Student: The target is a glycosyltransferase family 4 protein from Oscillatoriales.

Target sequence: MSPKEIPADVKKLKLFYAGSLVQSKGVGDILRAVPKLKERNISVHLKMAGTGEEEFFTRRVEELQIKDYVEFMGLVLTHTLEPLMRESDIVLVTSRHEYPEGFPLTIQHALRTRTPIVASDHPMFKTHLKHGVNSMIFEAGNSQALAECIENLVSDSALYHNISVASHSTWHELRLPVKWAELIDRWLDDSPESKQWLFENRLASEYYNQKSSD

Starting minibinder: SQARKQRIVDELARQAQKEVNEIMASNLSPAEKQRRKRQVSNFLLGLYMAARKNGLSTKLTEKAMADAEKI

Predicted structure:
């Protein structure tokens, strides 16, 4: 996909979240950032794909008076995630530190679409995401900092474009660790299916490991 | 079992730590050291991801990752 340019109209800024709708994923922090962005003359359309504590967050939206800015989409088909991210201006990955993040699938999808990421400082995200280089990073749980990252990103056309450009090299850097994580995870699983998969891929993994070091 | 999984993760981390130590002690060119550093760092990050997913301690893995950064 080609690199993206800064959105022309920050009065219709498209934000996308995909994941469980729970407080430990920072959903409440995203919602509290919406009125802070309004104070900055940034009007958003926030799409949230996933399920969880929908009734709780629906009440939160009402309390914050942001119903016109938030769309809860429910579960979406996996193959629709990248189109949804690509049509958005920013992908939000906001997990608080207590959430046990595994493989960064949402980050991988966003990087492939070249849509800029605003992410929390969760240790798993910081392995490959660097503030101002390939993403914007905010302090987990801090909705004010989240709003500031979004504002800074969409007010600087060079920053927005450069983050979009950097997404492919970042995605390439993630490919090898993710392949190793998959191999190791299947080994740890120890099921008959996983054992057969590991045997077939063990030889390829050893060959691949030698080639990747070049 | 979690105990078995932890032993596997820790053994893989120890083997990677050995590789890190061998690279640091080697007479390899700076370019070759950086190539091997990249290889072991990619493996260690994958090990870290798998351990975190399975709710396992990453203590030995993180030590090896930190030492690999010194290469």
């Amino acid at each position: 996909m080609s690199p993206k340019e800064i959105p022309a109209d920050v009065k219709k800024l498209k934000l996308f979240y995909a994941g469980s709708l729970v407080q430990s994923k920072g959903v409440g922090d995203i919602l509290r950032a919406v009125p802070k962005l309004k104070e900055r003359n940034i009007s958003v359309h926030l799409k949230m794909a996933g399920t969880g504590e929908e009734e709780f967050f629906t009440r939160r939206v009402e309390e914050l008076q942001i119903k016109d800015y938030v769309e809860f989409m429910g579960l979406v088909l996996t193959h629709t995630l990248e189109p949804l991210m690509r049509e958005s201006d920013i992908v939000l990955v906001t997990s608080r530190h207590e959430y046990p993040e595994g493989f960064p699938l949402t980050i991988q999808h966003a990087l492939r679409t070249r849509t800029p990421i605003v992410a929390s400082d969760h240790p798993m995200f910081k392995t490959h995401l660097k503030h101002g280089v390939n993403s914007m990073i905010f302090e987990a749980g801090n909705s004010q900092a989240l709003a500031e990252c979004i504002e800074n990103l969409v007010s600087d056309s060079a920053l927005y474009h450069n983050i979009s450009v950097a997404s492919h090299s970042t995605w390439h850097e993630l490919r090898l660790p993710v392949k190793w994580a998959e191999l190791i995870d299947r080994w740890l699983d120890d099921s008959p299916e996983s054992k057969q998969w590991l045997f077939e891929n063990r030889l390829a993994s050893e060959y691949y490991n030698q080639k990747s070091s070049d | 079992s979690q105990a078995r999984k932890q032993r596997i993760v820790d053994e893989l981390a120890r083997q990677a730590q050995k590789e890190v130590n061998e690279i640091m002690a080697s007479n390899l060119s700076p370019a070759e050291k950086q190539r091997r550093k990249r290889q072991v760092s990619n493996f260690l990050l994958g090990l870290y991801m798998a351990a975190r997913k399975n709710g396992l301690s990453t203590k030995l893995t993180e030590k090896a990752m930190a030492d690999a950064e010194k290469i």

Tutor: All structures and binding outcomes here are computed predictions, not measurements.

Student: Is I8N/L45I a predicted improvement or a regression over the starting design?

Tutor: An improvement, so it becomes the reference, the design we build on. On binder helix 1, Asn8 meets target Trp187, whereas isoleucine met Leu188. On helix 2, Ile45 keeps leucine's contacts with target Thr127 and Pro177 and adds His128. Its branching may fit better there, but either replacement could be responsible.

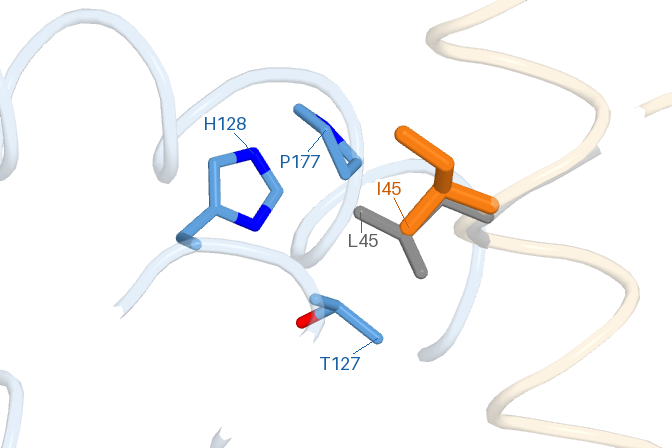
L45I beside target Thr127, His128 and Pro177, with the old side chain gray, the new orange and target residues blue. The close-ups each come from a single predicted structure, whose polar contacts are dashed; the text goes by what most predictions agree on, which may be fewer bonds.

Student: Does N8V/A50W/K53Y improve predicted binding, or is it a liability?

Tutor: It's a major liability, with no reliable placement on the target. Binder Ala50 lies against target Ile184 and Asp185, and binder Lys53 forms a salt bridge with that aspartate. Two bulky aromatics may overcrowd this spot.

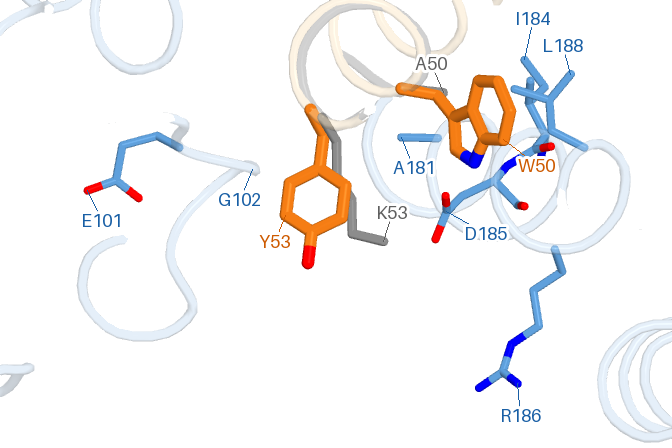
A50W/K53Y overlaid on the reference pose, near target Glu101, Ile184 and Asp185.

Student: Would K5D/R52E give me a better binder?

Tutor: No, a far worse one is predicted, without a dependable pose. Binder Lys5 touches target Leu188, and Arg52 touches target Met124. Shorter, acidic side chains probably cover these hydrophobic residues poorly.

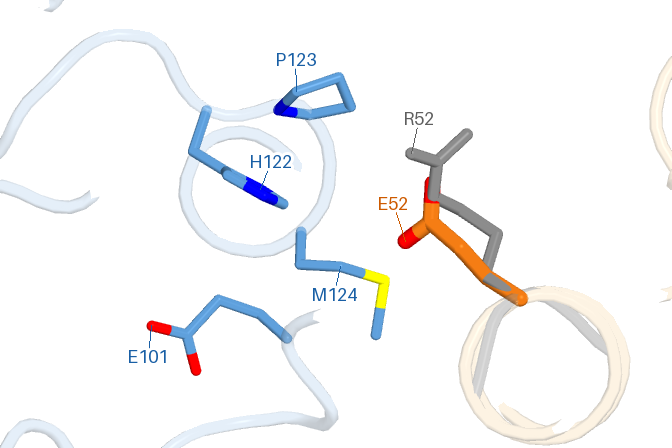
R52E overlaid on the reference pose, near target Glu101 and Met124.

Student: What does A3E/I45M/R52E do to binding?

Tutor: It greatly weakens predicted binding and leaves the docking uncertain. Binder Ala3 has no consistent partner, while Ile45 sits against target Thr127, His128 and Pro177. R52E recurs, so repulsion from nearby target Glu101 is plausible, though never tested alone.

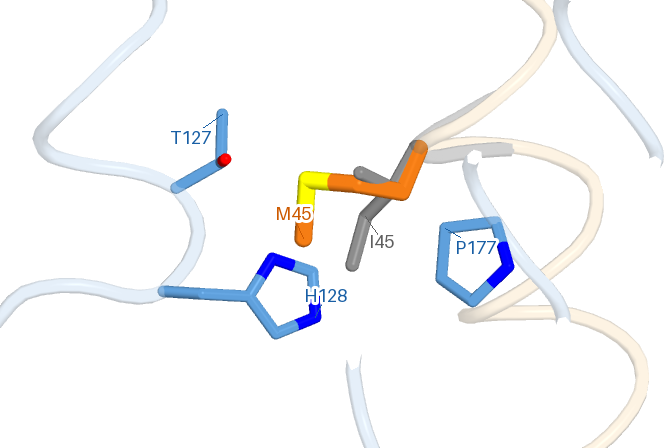
I45M overlaid on the reference pose, beside target Thr127, His128 and Pro177.

Student: Is F43L/Y48L/A50S an improvement or a regression?

Tutor: A predicted regression. Leu43 keeps target Trp180 but loses Ile184, and Leu48 keeps target Met124 but loses Thr127. Ser50 gains a hydrogen bond to target Asp185, yet the binder shifts and its Lys53 stops nestling against that residue. The new bond apparently cannot repay the lost packing.

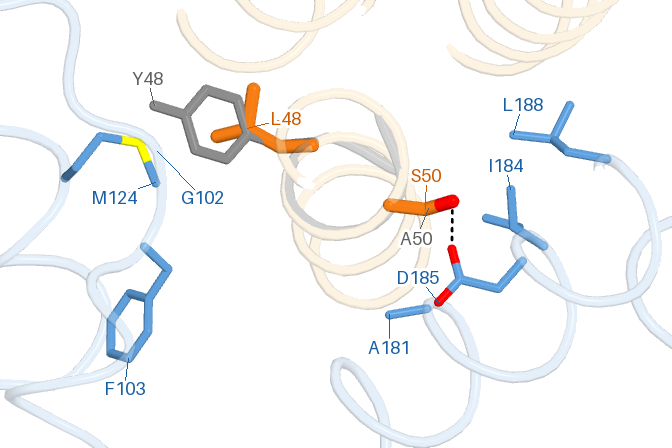
A50S/Y48L near target Met124, Ile184 and Asp185, with the old binder overlaid on the new pose.

Student: Does N8I/Q39I/G46A help binding or hurt it?

Tutor: It hurts predicted binding badly, and no convincing complex forms. Binder Gly46 grazes target Pro177, Trp180, Ala181 and Ile184, so even an added methyl might push the helices apart. Replacing Asn8, beside target Trp187, could also matter.

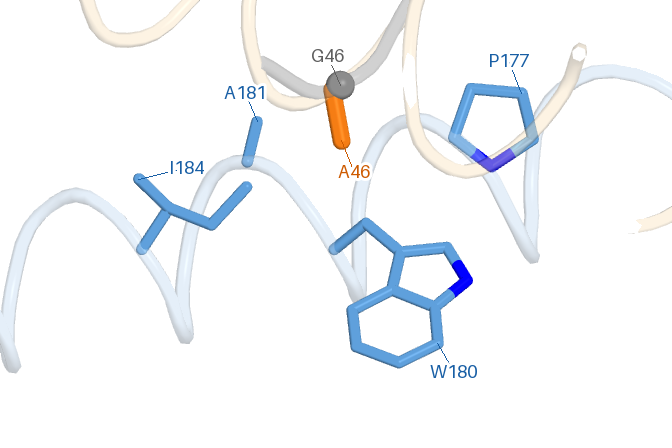
G46A overlaid on the reference pose, among target Pro177, Trp180, Ala181 and Ile184.

Student: Would ordering Q39Y/N42I/G46F get me a better binder?

Tutor: No, the prediction is far worse, with no trustworthy pose. Phenylalanine probably cannot fit the space around binder Gly46. However, Asn42, which rests against target Leu176 and Pro177, changes too.

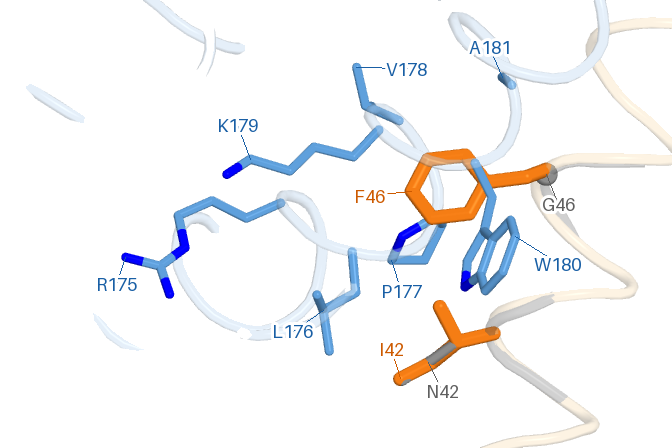
G46F/N42I overlaid on the reference pose, near target Leu176, Pro177 and Trp180.

Student: What does R4D/Q39D/Y48L do?

Tutor: It sharply weakens modelled binding, leaving the placement unresolved. Binder Arg4 and Gln39 only brush target Asp190 and Tyr207, respectively. Asp4 might repel that aspartate, and removing the Tyr48 ring may again cost contact with target Thr127.

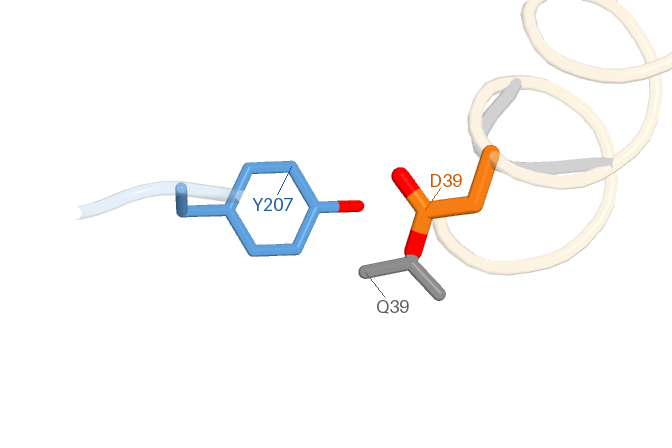
Q39D overlaid on the reference pose, beside target Tyr207.

Student: Is G46D/L47Q/Y48V a step forward or back?

Tutor: A large predicted step back, without reliable docking. Asp46 would put a charge in tight quarters, Gln47 makes a partner of target Ile184 polar, and Val48 offers target Met124 and Thr127 less surface. Any of these could contribute.

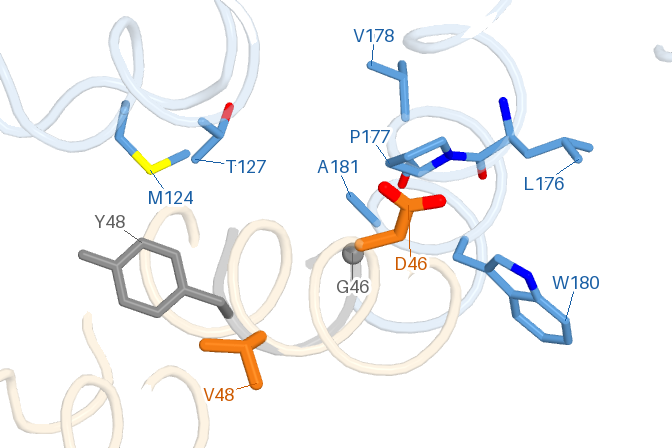
G46D/Y48V overlaid on the reference pose, near target Met124, Thr127, Pro177 and Trp180.

Student: Does R52G improve binding, or is it a liability?

Tutor: It improves predicted binding and joins the reference. Arg52 leans on target Met124, whereas Gly52 lightly touches that residue and the target loop at Pro100, Glu101 and Gly102. Removing the side chain may let helix 2 settle against this loop, although binder Ile45 loses target Thr127.

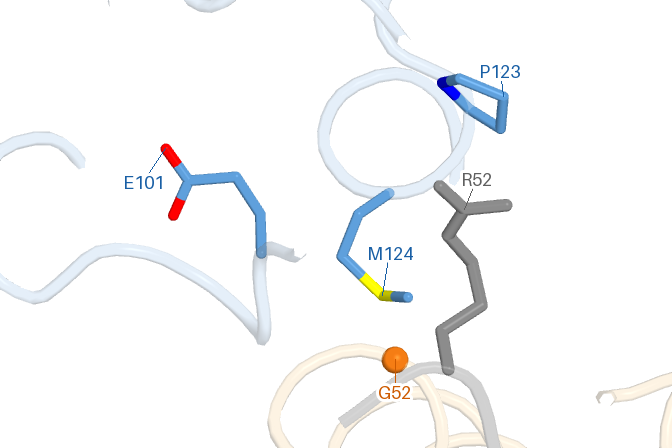
R52G beside target Glu101, Pro123 and Met124.

Student: Would V9T/L47I give me a better binder than I have now?

Tutor: No, a much worse one is expected, and its pose is uncertain. Binder Val9 and Leu47 cover target Leu188 and Ile184, respectively. Threonine adds polarity to a hydrophobic contact and isoleucine changes the shape of another, so either might disturb the fit.

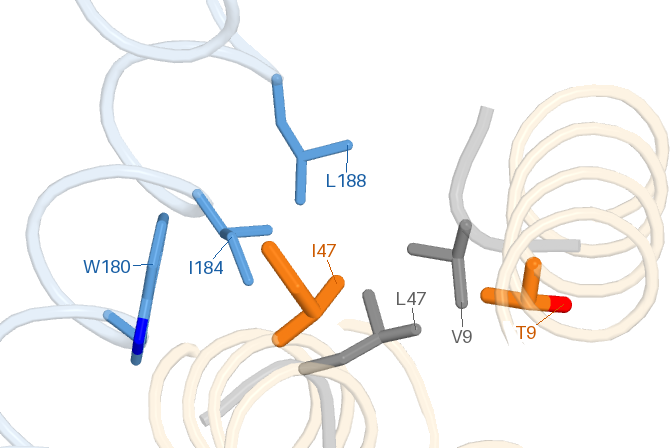
L47I/V9T overlaid on the reference pose, near target Trp180, Ile184 and Leu188.

Student: How does E19K affect binding?

Tutor: It weakens predicted binding greatly. Neither side chain at this helix 1 position consistently reaches the target, yet the binder moves: its Ile45, Tyr48 and Ala50 lose target His128, Thr127 and Asp185, respectively. The contacts don't explain why reversing this charge moves it.

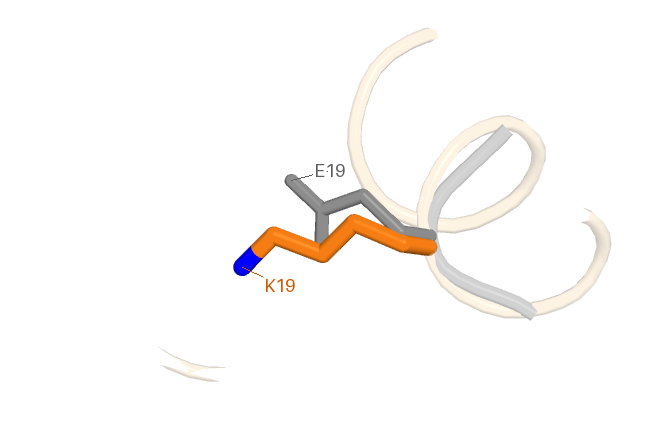
E19K with the old binder overlaid on the new pose and no target residue close enough to draw.

Student: Is F43V/Y48K an improvement or a regression?

Tutor: A computed regression. Val43 still reaches target Trp180 but not Ile184, and Lys48 reaches target Met124 but not Thr127. This echoes the leucine replacements, suggesting that broad rings cover these patches better.

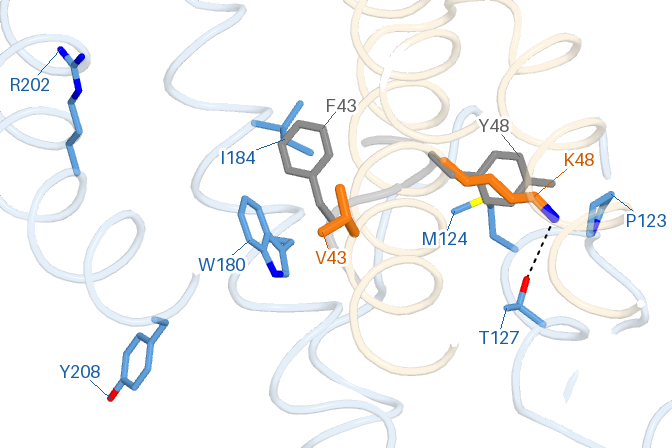
F43V/Y48K near target Met124, Thr127, Trp180 and Ile184.

Student: Does Q39D/L47V/K53G help or hurt?

Tutor: It helps predicted binding, and all three replacements enter the reference. Binder position 39 has no stable partner before or after, and Val47 retains target Ile184. Gly53 gives up the salt bridge to target Asp185 but keeps a backbone hydrogen bond with Glu101. Binder Phe43 also loses target Ile184, and Ala50 loses target Asp185. Glycine may ease the fit beside the loop, but the contacts alone don't explain the gain.

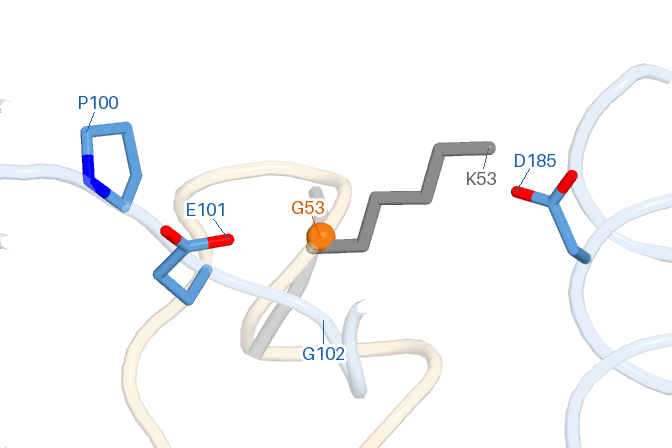
K53G beside target Pro100, Glu101, Gly102 and Asp185.

Student: Would K5I/N54D make a better binder?

Tutor: No, a far worse one is predicted, with no settled placement. Binder Asn54 hydrogen-bonds to target Asp185, and aspartate would replace that donor with a like charge, probably repelling it. Changing Lys5, against target Leu188, may add to the cost.

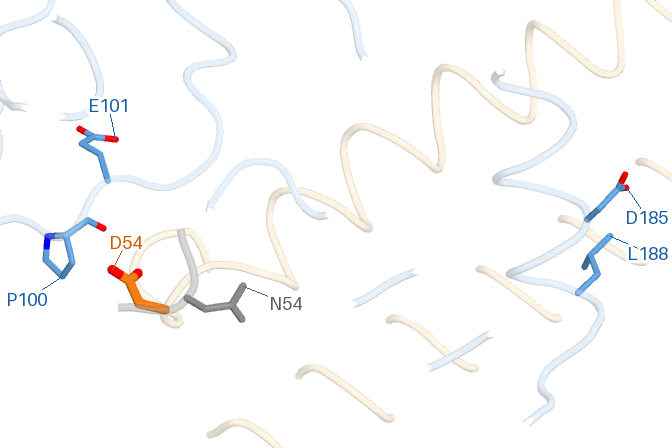
N54D near target Glu101, Asp185 and Leu188.

Student: What does E19K/M24L/G53K do to binding?

Tutor: It strongly weakens modelled binding. Lys53 regains the salt bridge to target Asp185, but the backbone bond to Glu101 disappears. Binder positions 19 and 24 still lack regular contacts. Since E19K is very damaging alone, Lys53 need not be the cause.

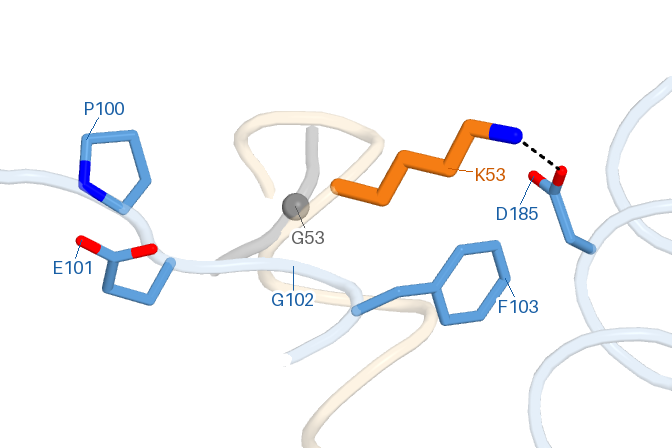
G53K beside target Glu101, Phe103 and Asp185.

Student: Is F43W an improvement or a regression over the reference?

Tutor: A large predicted regression, with no credible pose. Binder Phe43 lies against target Trp180, and the larger indole probably doesn't fit. Mutants carrying leucine or valine here also fare worse, suggesting a narrow size preference.

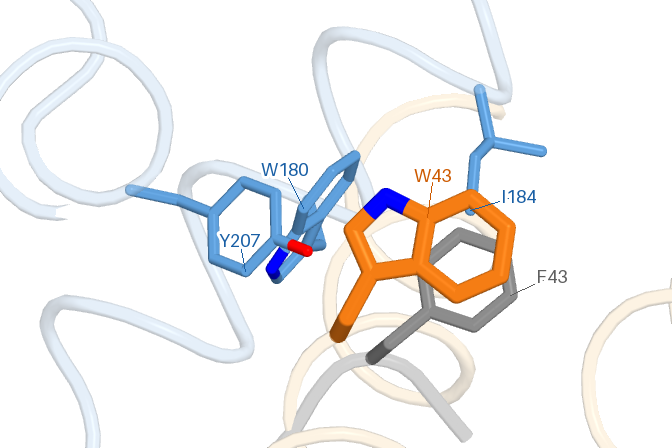
F43W overlaid on the reference pose, near target Trp180, Ile184 and Tyr207.

Student: Which design is best overall?

Tutor: The one carrying I8N/Q39D/L45I/L47V/R52G/K53G. It has a confidently modelled interface and is predicted to bind far better than the start.

Its sequence: SQARKQRNVDELARQAQKEVNEIMASNLSPAEKQRRKRDVSNFLIGVYMAAGGNGLSTKLTEKAMADAEKI

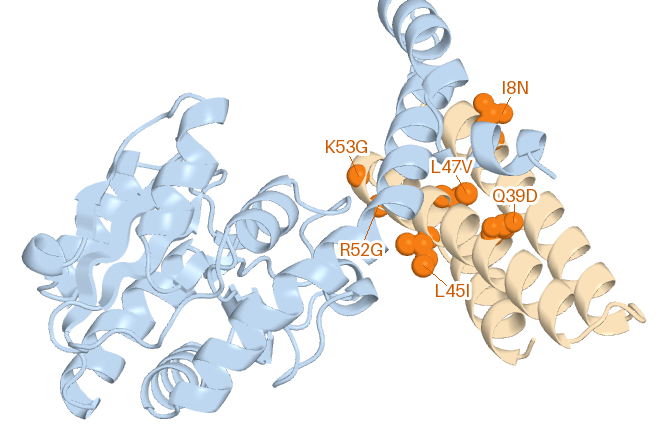
The final complex, with the target pale blue, the binder pale orange and side chains that differ from the start as orange spheres.

Student: What does this target want from a binder?

Tutor: The predictions favor two helices covering a largely hydrophobic surface. On helix 1, Lys5 and Val9 supply nonpolar surface for target Leu188, while Asn8 and Leu12 meet target Trp187. On helix 2, they favor rings, Phe43 against target Trp180 and Tyr48 against target Met124 and Thr127, with compact Val47 and Ala50 against target Ile184. Binder Asn42 and Ile45 flank target Pro177, and flexible Met49 reaches among target Phe103, Met124, Pro177, Val178 and Ala181.

They also favor glycine at binder positions 46, 52 and 53, with hydrogen bonds from the Gly53 backbone to target Glu101 and from Asn54 to target Asp185. The clearest things to avoid in the binder are Lys19 and Trp43. Combined replacements also argue, less directly, against bulk at 46 or 50 and acids at 52 or 54.